Tuning a minibinder against a Sphingomonas PqqD family protein

The starting design is a 67-residue minibinder that sits edge to edge with a strand of its target, a PqqD family protein from Sphingomonas sp. Its third strand pairs with the target backbone, its second helix lies against the target's sheet, and its first strand reaches a target helix. All structures and binding outcomes here are computer predictions from a modelled interface, not measurements.

Target sequence: MQNFETDHGLLIGSITPNPDMLSTELDGDVVLMSAEQGRYYALDAVASSVWRRLDAGLTGEALIADLVADFQGNSEQIRADVLALLRNWLKEGLVRVDA

Starting binder: MKFRFIYYVNGEKKSVEIEENEVDEETEKYKEELKNSPSYQLILEFDKPDPKGLEIALRILKILQKR

Predicted complex (target, then binder):
């Protein structure tokens, strides 16, 4: 399956949380709740950090740059990890992409 | 009660049906696979909205955060 069109859209498009998702935090961990589907999404610490940064509608490039600046790690690995996470979130309907 | 424990490995979606009383055991079973992933989300899917879903999600997160 080819994902390059999806990755391109995530990198240049504005990524925003789906407004239908409810969220809560406990000790920095985010749980997302689908009001319509009876689903709960438990995010680890890294995923929770990514979710919190989406409030203003960042491009994937801007989001990755922020995470690289804040985390000490391989920038290529951080980029790959964030894109994989965002692909999953787009597939699950947790985020929207506006080009 | 039963729910579906859904997660992704290498972009592939995997699903396991779990009883509520099996949550600790099943979470430990998959813990190493999830820890070796770059970042994860776990999906808990119930047949209809259930207020226990939040409690279960937080319980799972606590288990996964232990080293």
């Amino acid at each position: 399956m080819q994902n390059f069109e999806t990755d391109h859209g995530l990198l240049i498009g504005s990524i925003t949380p789906n407004p239908d998702m409810l969220s809560t935090e406990l000790d920095g961990d985010v749980v997302l709740m689908s009001a319509e589907q009876g689903r709960y999404y438990a995010l680890d610490a890294v995923a929770s950090s990514v979710w919190r940064r989406l409030d203003a509608g960042l491009t994937g490039e801007a989001l990755i740059a922020d995470l690289v600046a804040d985390f000490q790690g391989n920038s290529e690995q951080i980029r790959a990890d964030v894109l994989a996470l965002l692909r999953n979130w787009l597939k699950e309907g947790l985020v929207r992409v506006d080009a | 009660m039963k729910f579906r424990f859904i997660y992704y490995v290498n972009g592939e979606k995997k699903s396991v049906e779990i009883e509520e009383n099996e949550v600790d055991e099943e979470t430990e079973k998959y813990k190493e696979e999830l820890k070796n992933s770059p970042s994860y989300q776990l999906i808990l899917e119930f047949d209809k909205p259930d207020p226990k879903g939040l409690e279960i999600a937080l319980r799972i997160l606590k288990i996964l955060q232990k080293r």

Binder L42, L44 and F46 make backbone hydrogen bonds to target A42, Y40 and G38, respectively. Binder L54, A57, L58 and L61 cover a patch around target L26 and V31, while binder Y8 and Q41 hydrogen bond to target E92 and W89. Each mutant is compared with the parent sequence, meaning the best design so far, and mutations are always in the binder.

Bearing Y40→F + E45→Q, the binder is predicted to bind less strongly. In the parent, binder Y40 rests against target D44, and binder E45 forms a salt bridge with target R39. The mutant cannot be placed reliably, so loss of that charge pair is only a possible cause. Neither mutation is kept.

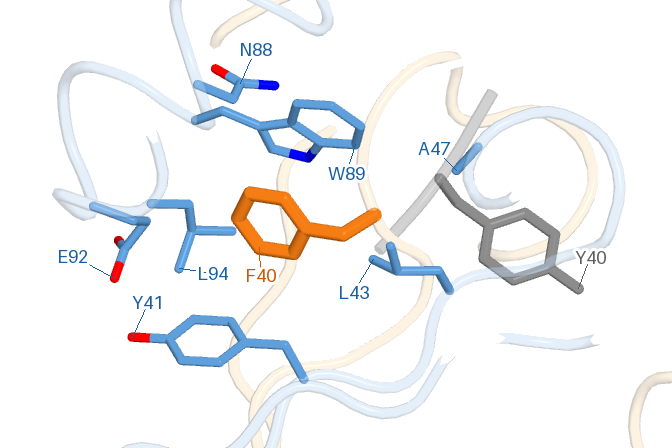
Binder Y40→F, with the old side chain gray, the new one orange, and target residues including Y41, L43 and W89 blue. In every panel, a dashed line is a polar contact in that particular model; some don't hold up in repeat predictions, and the text doesn't count them.

Predicted binding under K13→E + L58→R is greatly improved. Binder K13 sits near the like charge of target R39, whereas E13 forms a salt bridge with target K91 and a hydrogen bond with target N88. Binder R58 keeps the leucine's contact with target L26 and adds a salt bridge to target D27. Binder Y8 also moves onto target A84 and L85. Both mutations match the local charge better, so either could be responsible. This becomes the parent sequence.

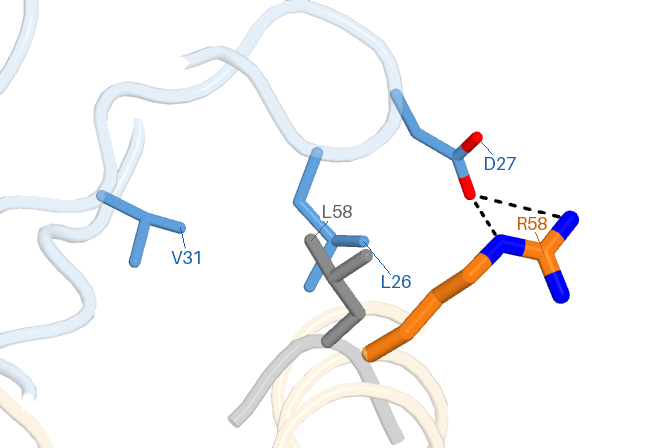
Binder L58→R with target L26, D27 and V31.

Modelling E13→R suggests much poorer binding. The arginine finds a salt bridge with target E92, but gives up target N88 and K91 and comes close to the positive target R39. Binder Y8 also leaves target A84 and L85. Since this is a single mutation, it is good evidence that glutamate suits the site, and E13 stays.

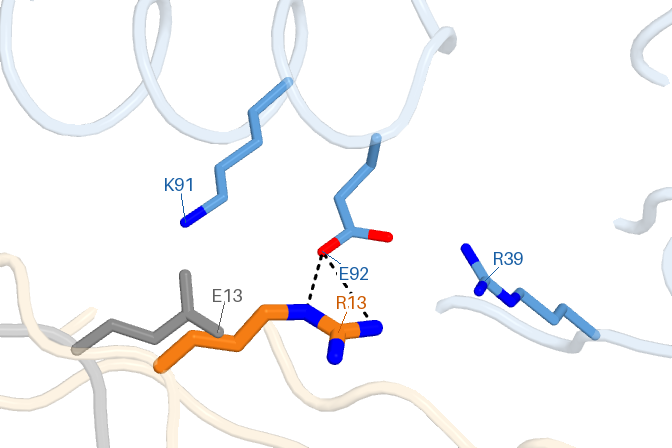
Binder E13→R with target R39, K91 and E92, the old binder laid onto the new pose.

Judged against the parent sequence, the E13→K + K62→E mutant's predicted hold is far looser. No dependable complex emerges, but both mutations reverse a paired charge: binder E13 pairs with target K91, and binder K62 with target D27. Turning those attractions into repulsions is a plausible explanation. Both are dropped.

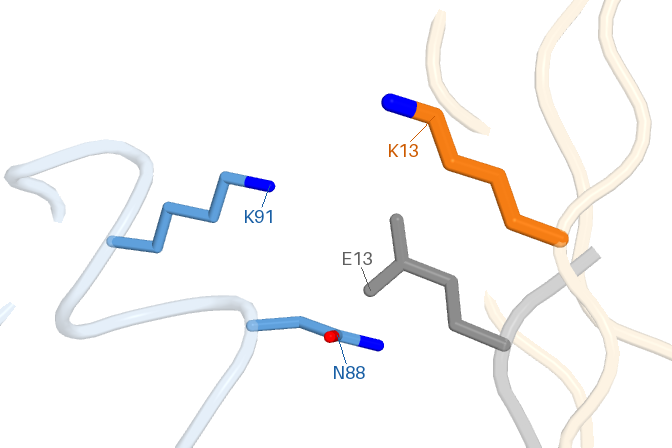
Binder E13→K with target N88 and K91.

G11→F + Q41→F is predicted to reduce affinity sharply. Binder G11 is a loop residue just grazing target A84 and R87, and binder Q41 hydrogen bonds to target N88 and W89. Phenylalanine cannot make those side-chain bonds and might crowd either site, although the mutant's placement is too uncertain to tell. The parent stands.

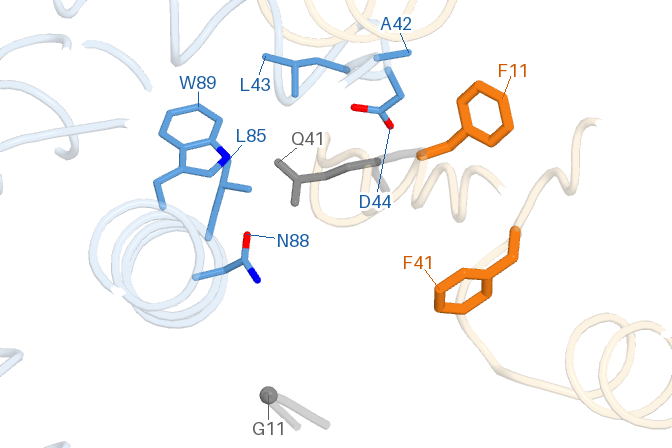
Binder Q41→F + G11→F laid onto the earlier design's pose, with target L43, L85, N88 and W89.

With I43→R + L54→W, the binder is expected to bind far less strongly. Binder R43 gains a salt bridge to target E92, but puts a positive charge beside target R39, which the isoleucine simply leans on. Binder W54 spreads beyond target Y40 to L22, T24, V31, L32 and M33. The whole binder shifts, losing the Y8 contacts with target A84 and L85 and the E13 hydrogen bond to target N88. The added contacts may come at the expense of overall fit, and the pair is discarded.

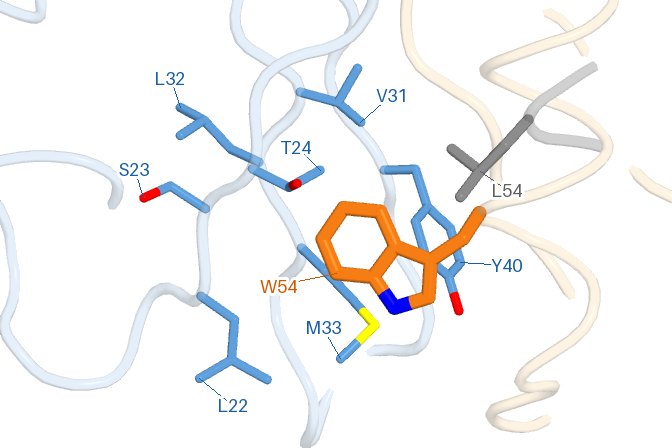
Binder L54→W with target residues including L22, T24, V31, M33 and Y40.

Computed binding under I6→Q + S39→G + L42→P is badly impaired, with no trustworthy bound structure. Binder I6 only brushes target N88, and binder S39 rests on target V46. Proline is the natural suspect, since binder L42 pairs with the backbone of target A42 and proline lacks the amide hydrogen used in strand pairing. The three effects cannot be separated, though, and none of the mutations is kept.

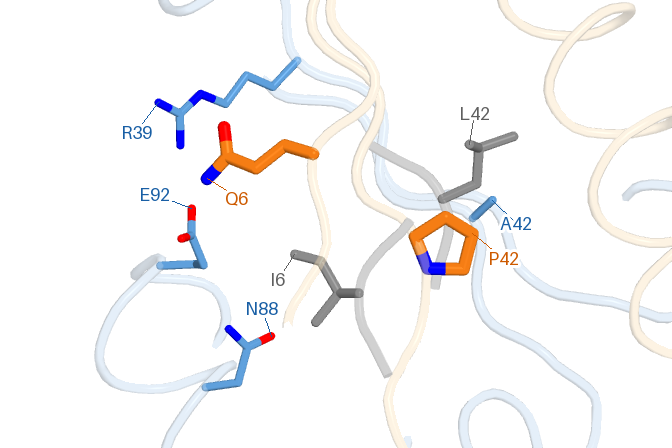
Binder L42→P + I6→Q with target R39, A42, N88 and E92.

The prediction for Y8→L + L54→M points to much poorer binding. In the parent, binder Y8 lies against target A84 and L85, and binder L54 against target Y40. Both replacements are hydrophobic but differently shaped. With no reliable arrangement to inspect, the contacts do not explain the loss. The parent is retained.

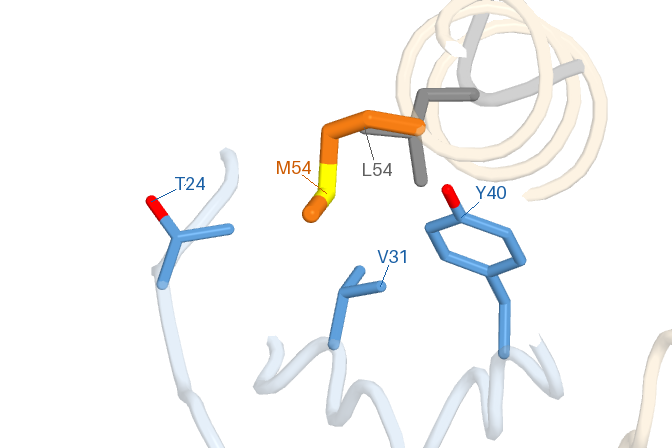
Binder L54→M with target T24, V31 and Y40.

Against the parent sequence, the P38→F mutant's modelled hold is firmer. The proline touches only target D81, while phenylalanine also reaches target V46, F71 and V82, probably filling a hydrophobic pocket. The binder's N10 and G11 loop gains hydrogen bonds to target D81 as well, and N10 gains one to target Q77. F38 is carried forward.

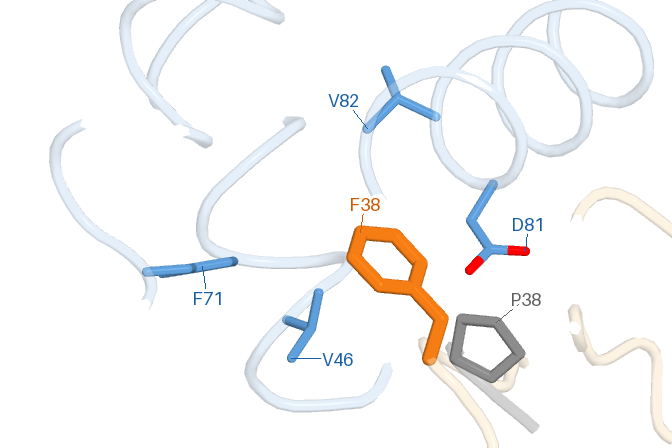
Binder P38→F with target V46, F71, D81 and V82.

I6→K + Y40→N is predicted to lower affinity a great deal. Binder K6 finds no lasting partner, where isoleucine had a marginal contact with target N88. Binder N40 keeps the backbone bonds to target D44 and trades ring packing for another hydrogen bond, while binder Y8 slips off target A84 and L85. Lost packing may outweigh the new bond, or lysine may unsettle the first strand. Neither is adopted.

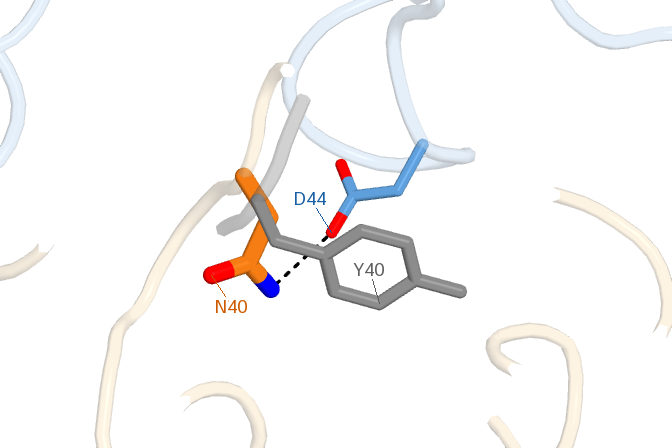
Binder Y40→N with target D44.

Carrying Y8→F + Q65→R, the binder is predicted to bind more strongly. Binder F8 keeps target A84 and L85 and adds N88, so the tyrosine hydroxyl seems dispensable on this partly nonpolar helix face. Binder Q65 hardly reaches target D29, whereas R65 forms salt bridges with both target D27 and D29. Either change could supply the gain, and both join the parent sequence.

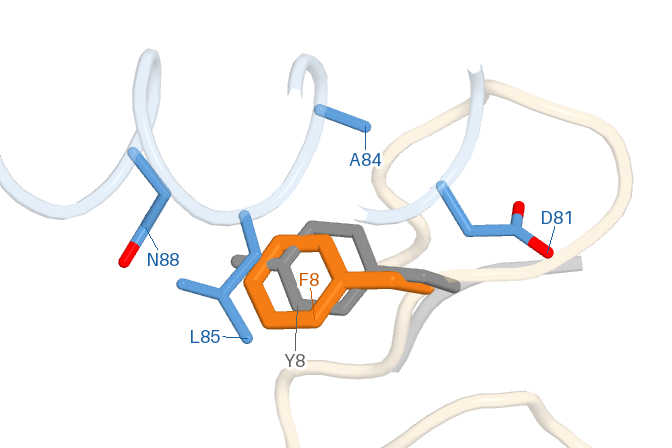
Binder Y8→F with target D81, A84, L85 and N88.

Modelled binding under I43→V + A57→L + R65→K is improved. Binder V43 stays on target Y41 but lets go of target R39. Binder L57 reaches the ring of target Y40, where alanine only skimmed target L26. Binder K65 keeps just the salt bridge to target D29. Binder L42 and L61 also settle against target A42 and L26, suggesting a snugger hydrophobic fit overall. All three go forward.

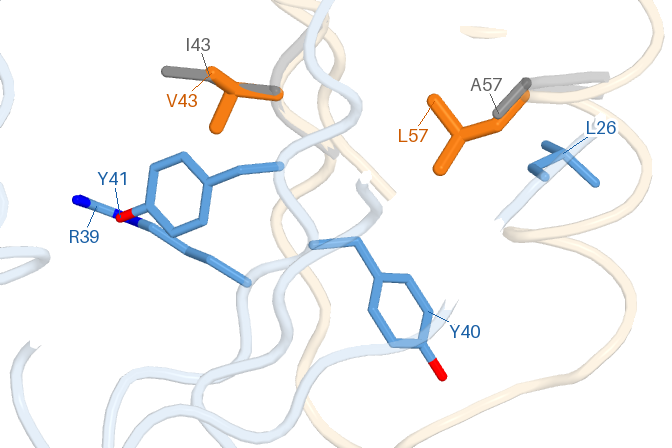
Binder I43→V + A57→L with target L26, R39, Y40 and Y41.

Modelling E13→D + Q41→L + K65→D suggests far poorer binding. The shorter binder D13 scarcely reaches target K91 and loses target N88. Binder L41 contacts target Y41, L43 and L94 but forfeits the hydrogen bonds to target N88 and W89, and binder D65 loses the bridge to target D29. These missing polar links probably matter, though their shares are unknown. The parent stays.

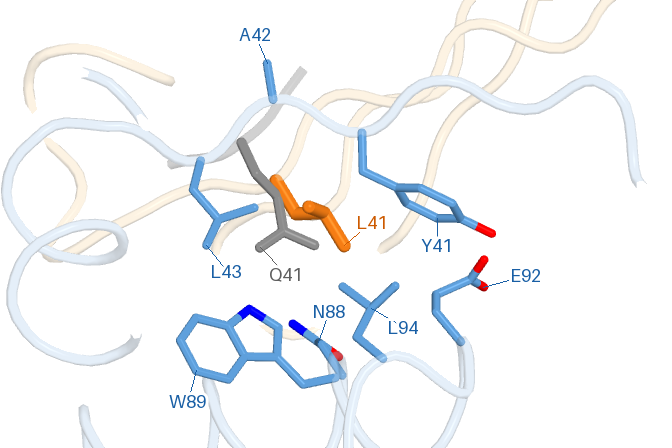
Binder Q41→L with target residues including Y41, L43, N88, W89 and L94.

Next to the parent sequence, the R4→W + S39→Y mutant's predicted grip is looser. Binder W4 removes a like charge near target R39 but makes little contact. Binder Y39 lies against target V46, A47 and L85, giving up the serine's hydrogen bonds to target D44 and the A47 backbone. Binder F8 loses target L85, which hints that the tyrosine crowds it. Both are set aside.

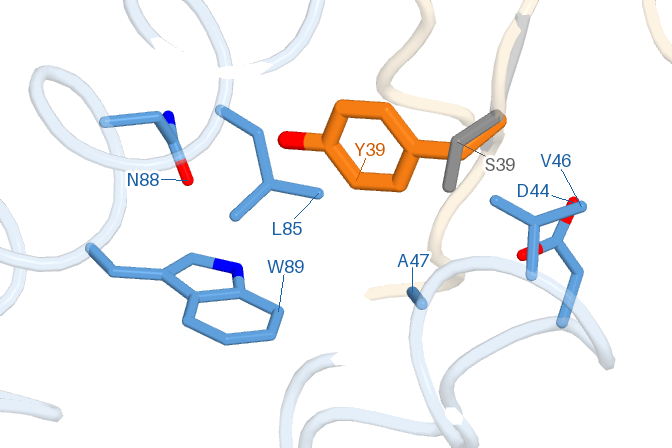
Binder S39→Y with target residues including D44, V46, A47 and L85.

S39→A + K65→R is predicted to leave affinity about the same. Binder A39 loses the serine's hydrogen bonds but fits against target V46 and A47, and binder R65 bridges to target D27 as well as D29. Small size may count for more than polarity at binder position 39, or the two changes may cancel. The parent is unchanged.

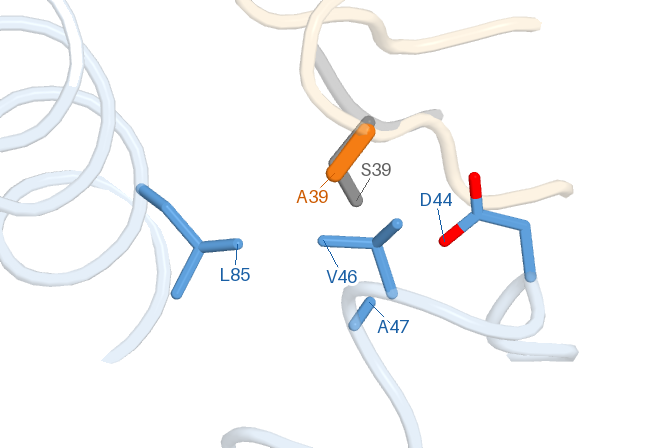
Binder S39→A with target D44, V46, A47 and L85.

Bearing I6→M + E12→D + K65→D, the binder is computed to bind with roughly unchanged strength. Binder positions 6 and 12 remain on the fringe, near target N88 and A84. Binder D65 loses the salt bridge to target D29, which suggests that this bridge is dispensable and that the earlier drop involving K65→D owed more to E13→D or Q41→L. Nothing is carried forward.

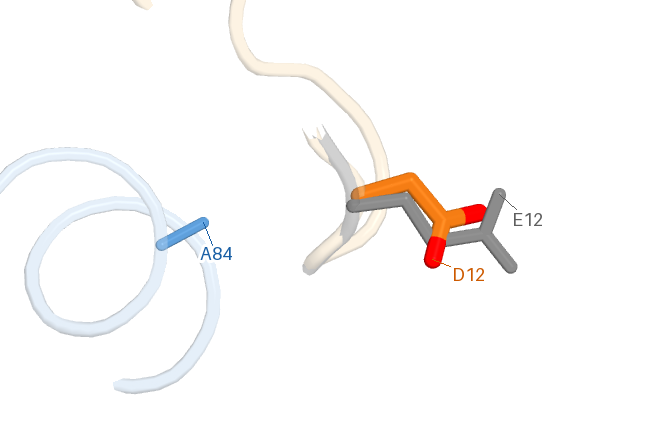
Binder E12→D with target A84.

Predicted binding under Y40→F + L61→K is essentially preserved. Binder F40 holds target D44 just as tyrosine does. Binder K61 still lies on target L26 and gains a salt bridge to target D29 as binder K65 loses its own, apparently an even exchange. The parent is kept.

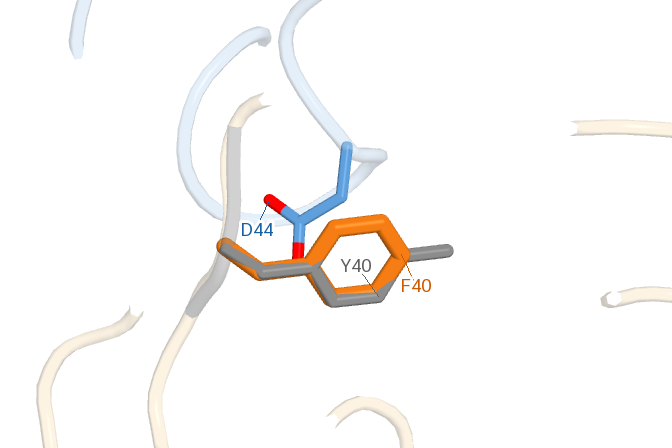
Binder Y40→F with target D44.

Y40→F alone, compared with the parent sequence, is predicted to roughly preserve affinity. The backbone bonds and packing with target D44 persist, so the hydroxyl appears unnecessary. That casts suspicion on E45→Q in the first mutant, although the background was different. Binder Y40 stays.

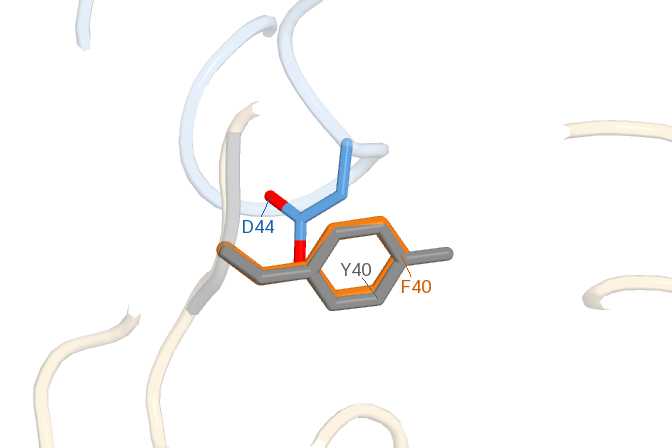
Binder Y40→F as a single mutation, with target D44.

The best design overall is the one produced by I43→V + A57→L + R65→K. Relative to the start it carries Y8→F + K13→E + P38→F + I43→V + A57→L + L58→R + Q65→K. Its predicted binding is far better, and its interface is modelled with confidence.

Final binder: MKFRFIYFVNGEEKSVEIEENEVDEETEKYKEELKNSFSYQLVLEFDKPDPKGLEILRRILKILKKR

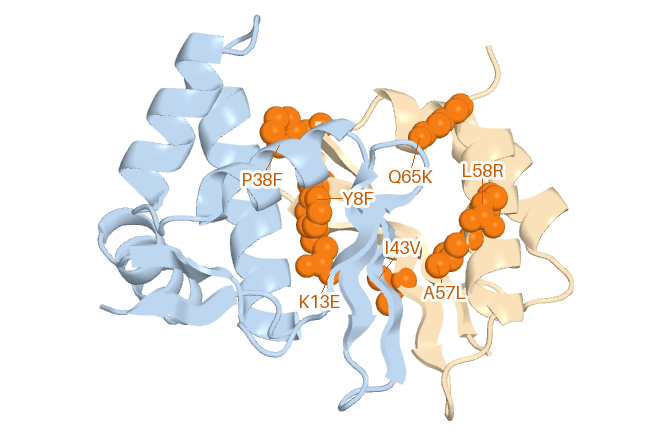
The final complex, with the target pale blue, the binder pale orange, and side chains that differ from the start as orange spheres.

For this target, the predictions favor a binder strand whose positions 40, 42, 44 and 46 pair with the backbone of target D44, A42, Y40 and G38. The clearest side-chain preferences are phenylalanine at binder 38, for the pocket of target V46, F71 and V82, and glutamate at binder 13, for target N88 and K91. Either tyrosine or phenylalanine serves at binder 40.

Combined mutants give softer support for an aromatic ring at binder 8, a small residue at 39, glutamine at 41 for target N88 and W89, a compact hydrophobe at 43, and an acid at 45 facing target R39. On the binder helix, the favored design has leucines at 54 and 57 against target Y40 and positive side chains near target D27 and D29, though position 65 is tolerant. The predictions argue against positive charge at binder 13 and, less directly, against positive charge at 43, proline in the middle of the pairing strand, and bulky rings at 39 or 54.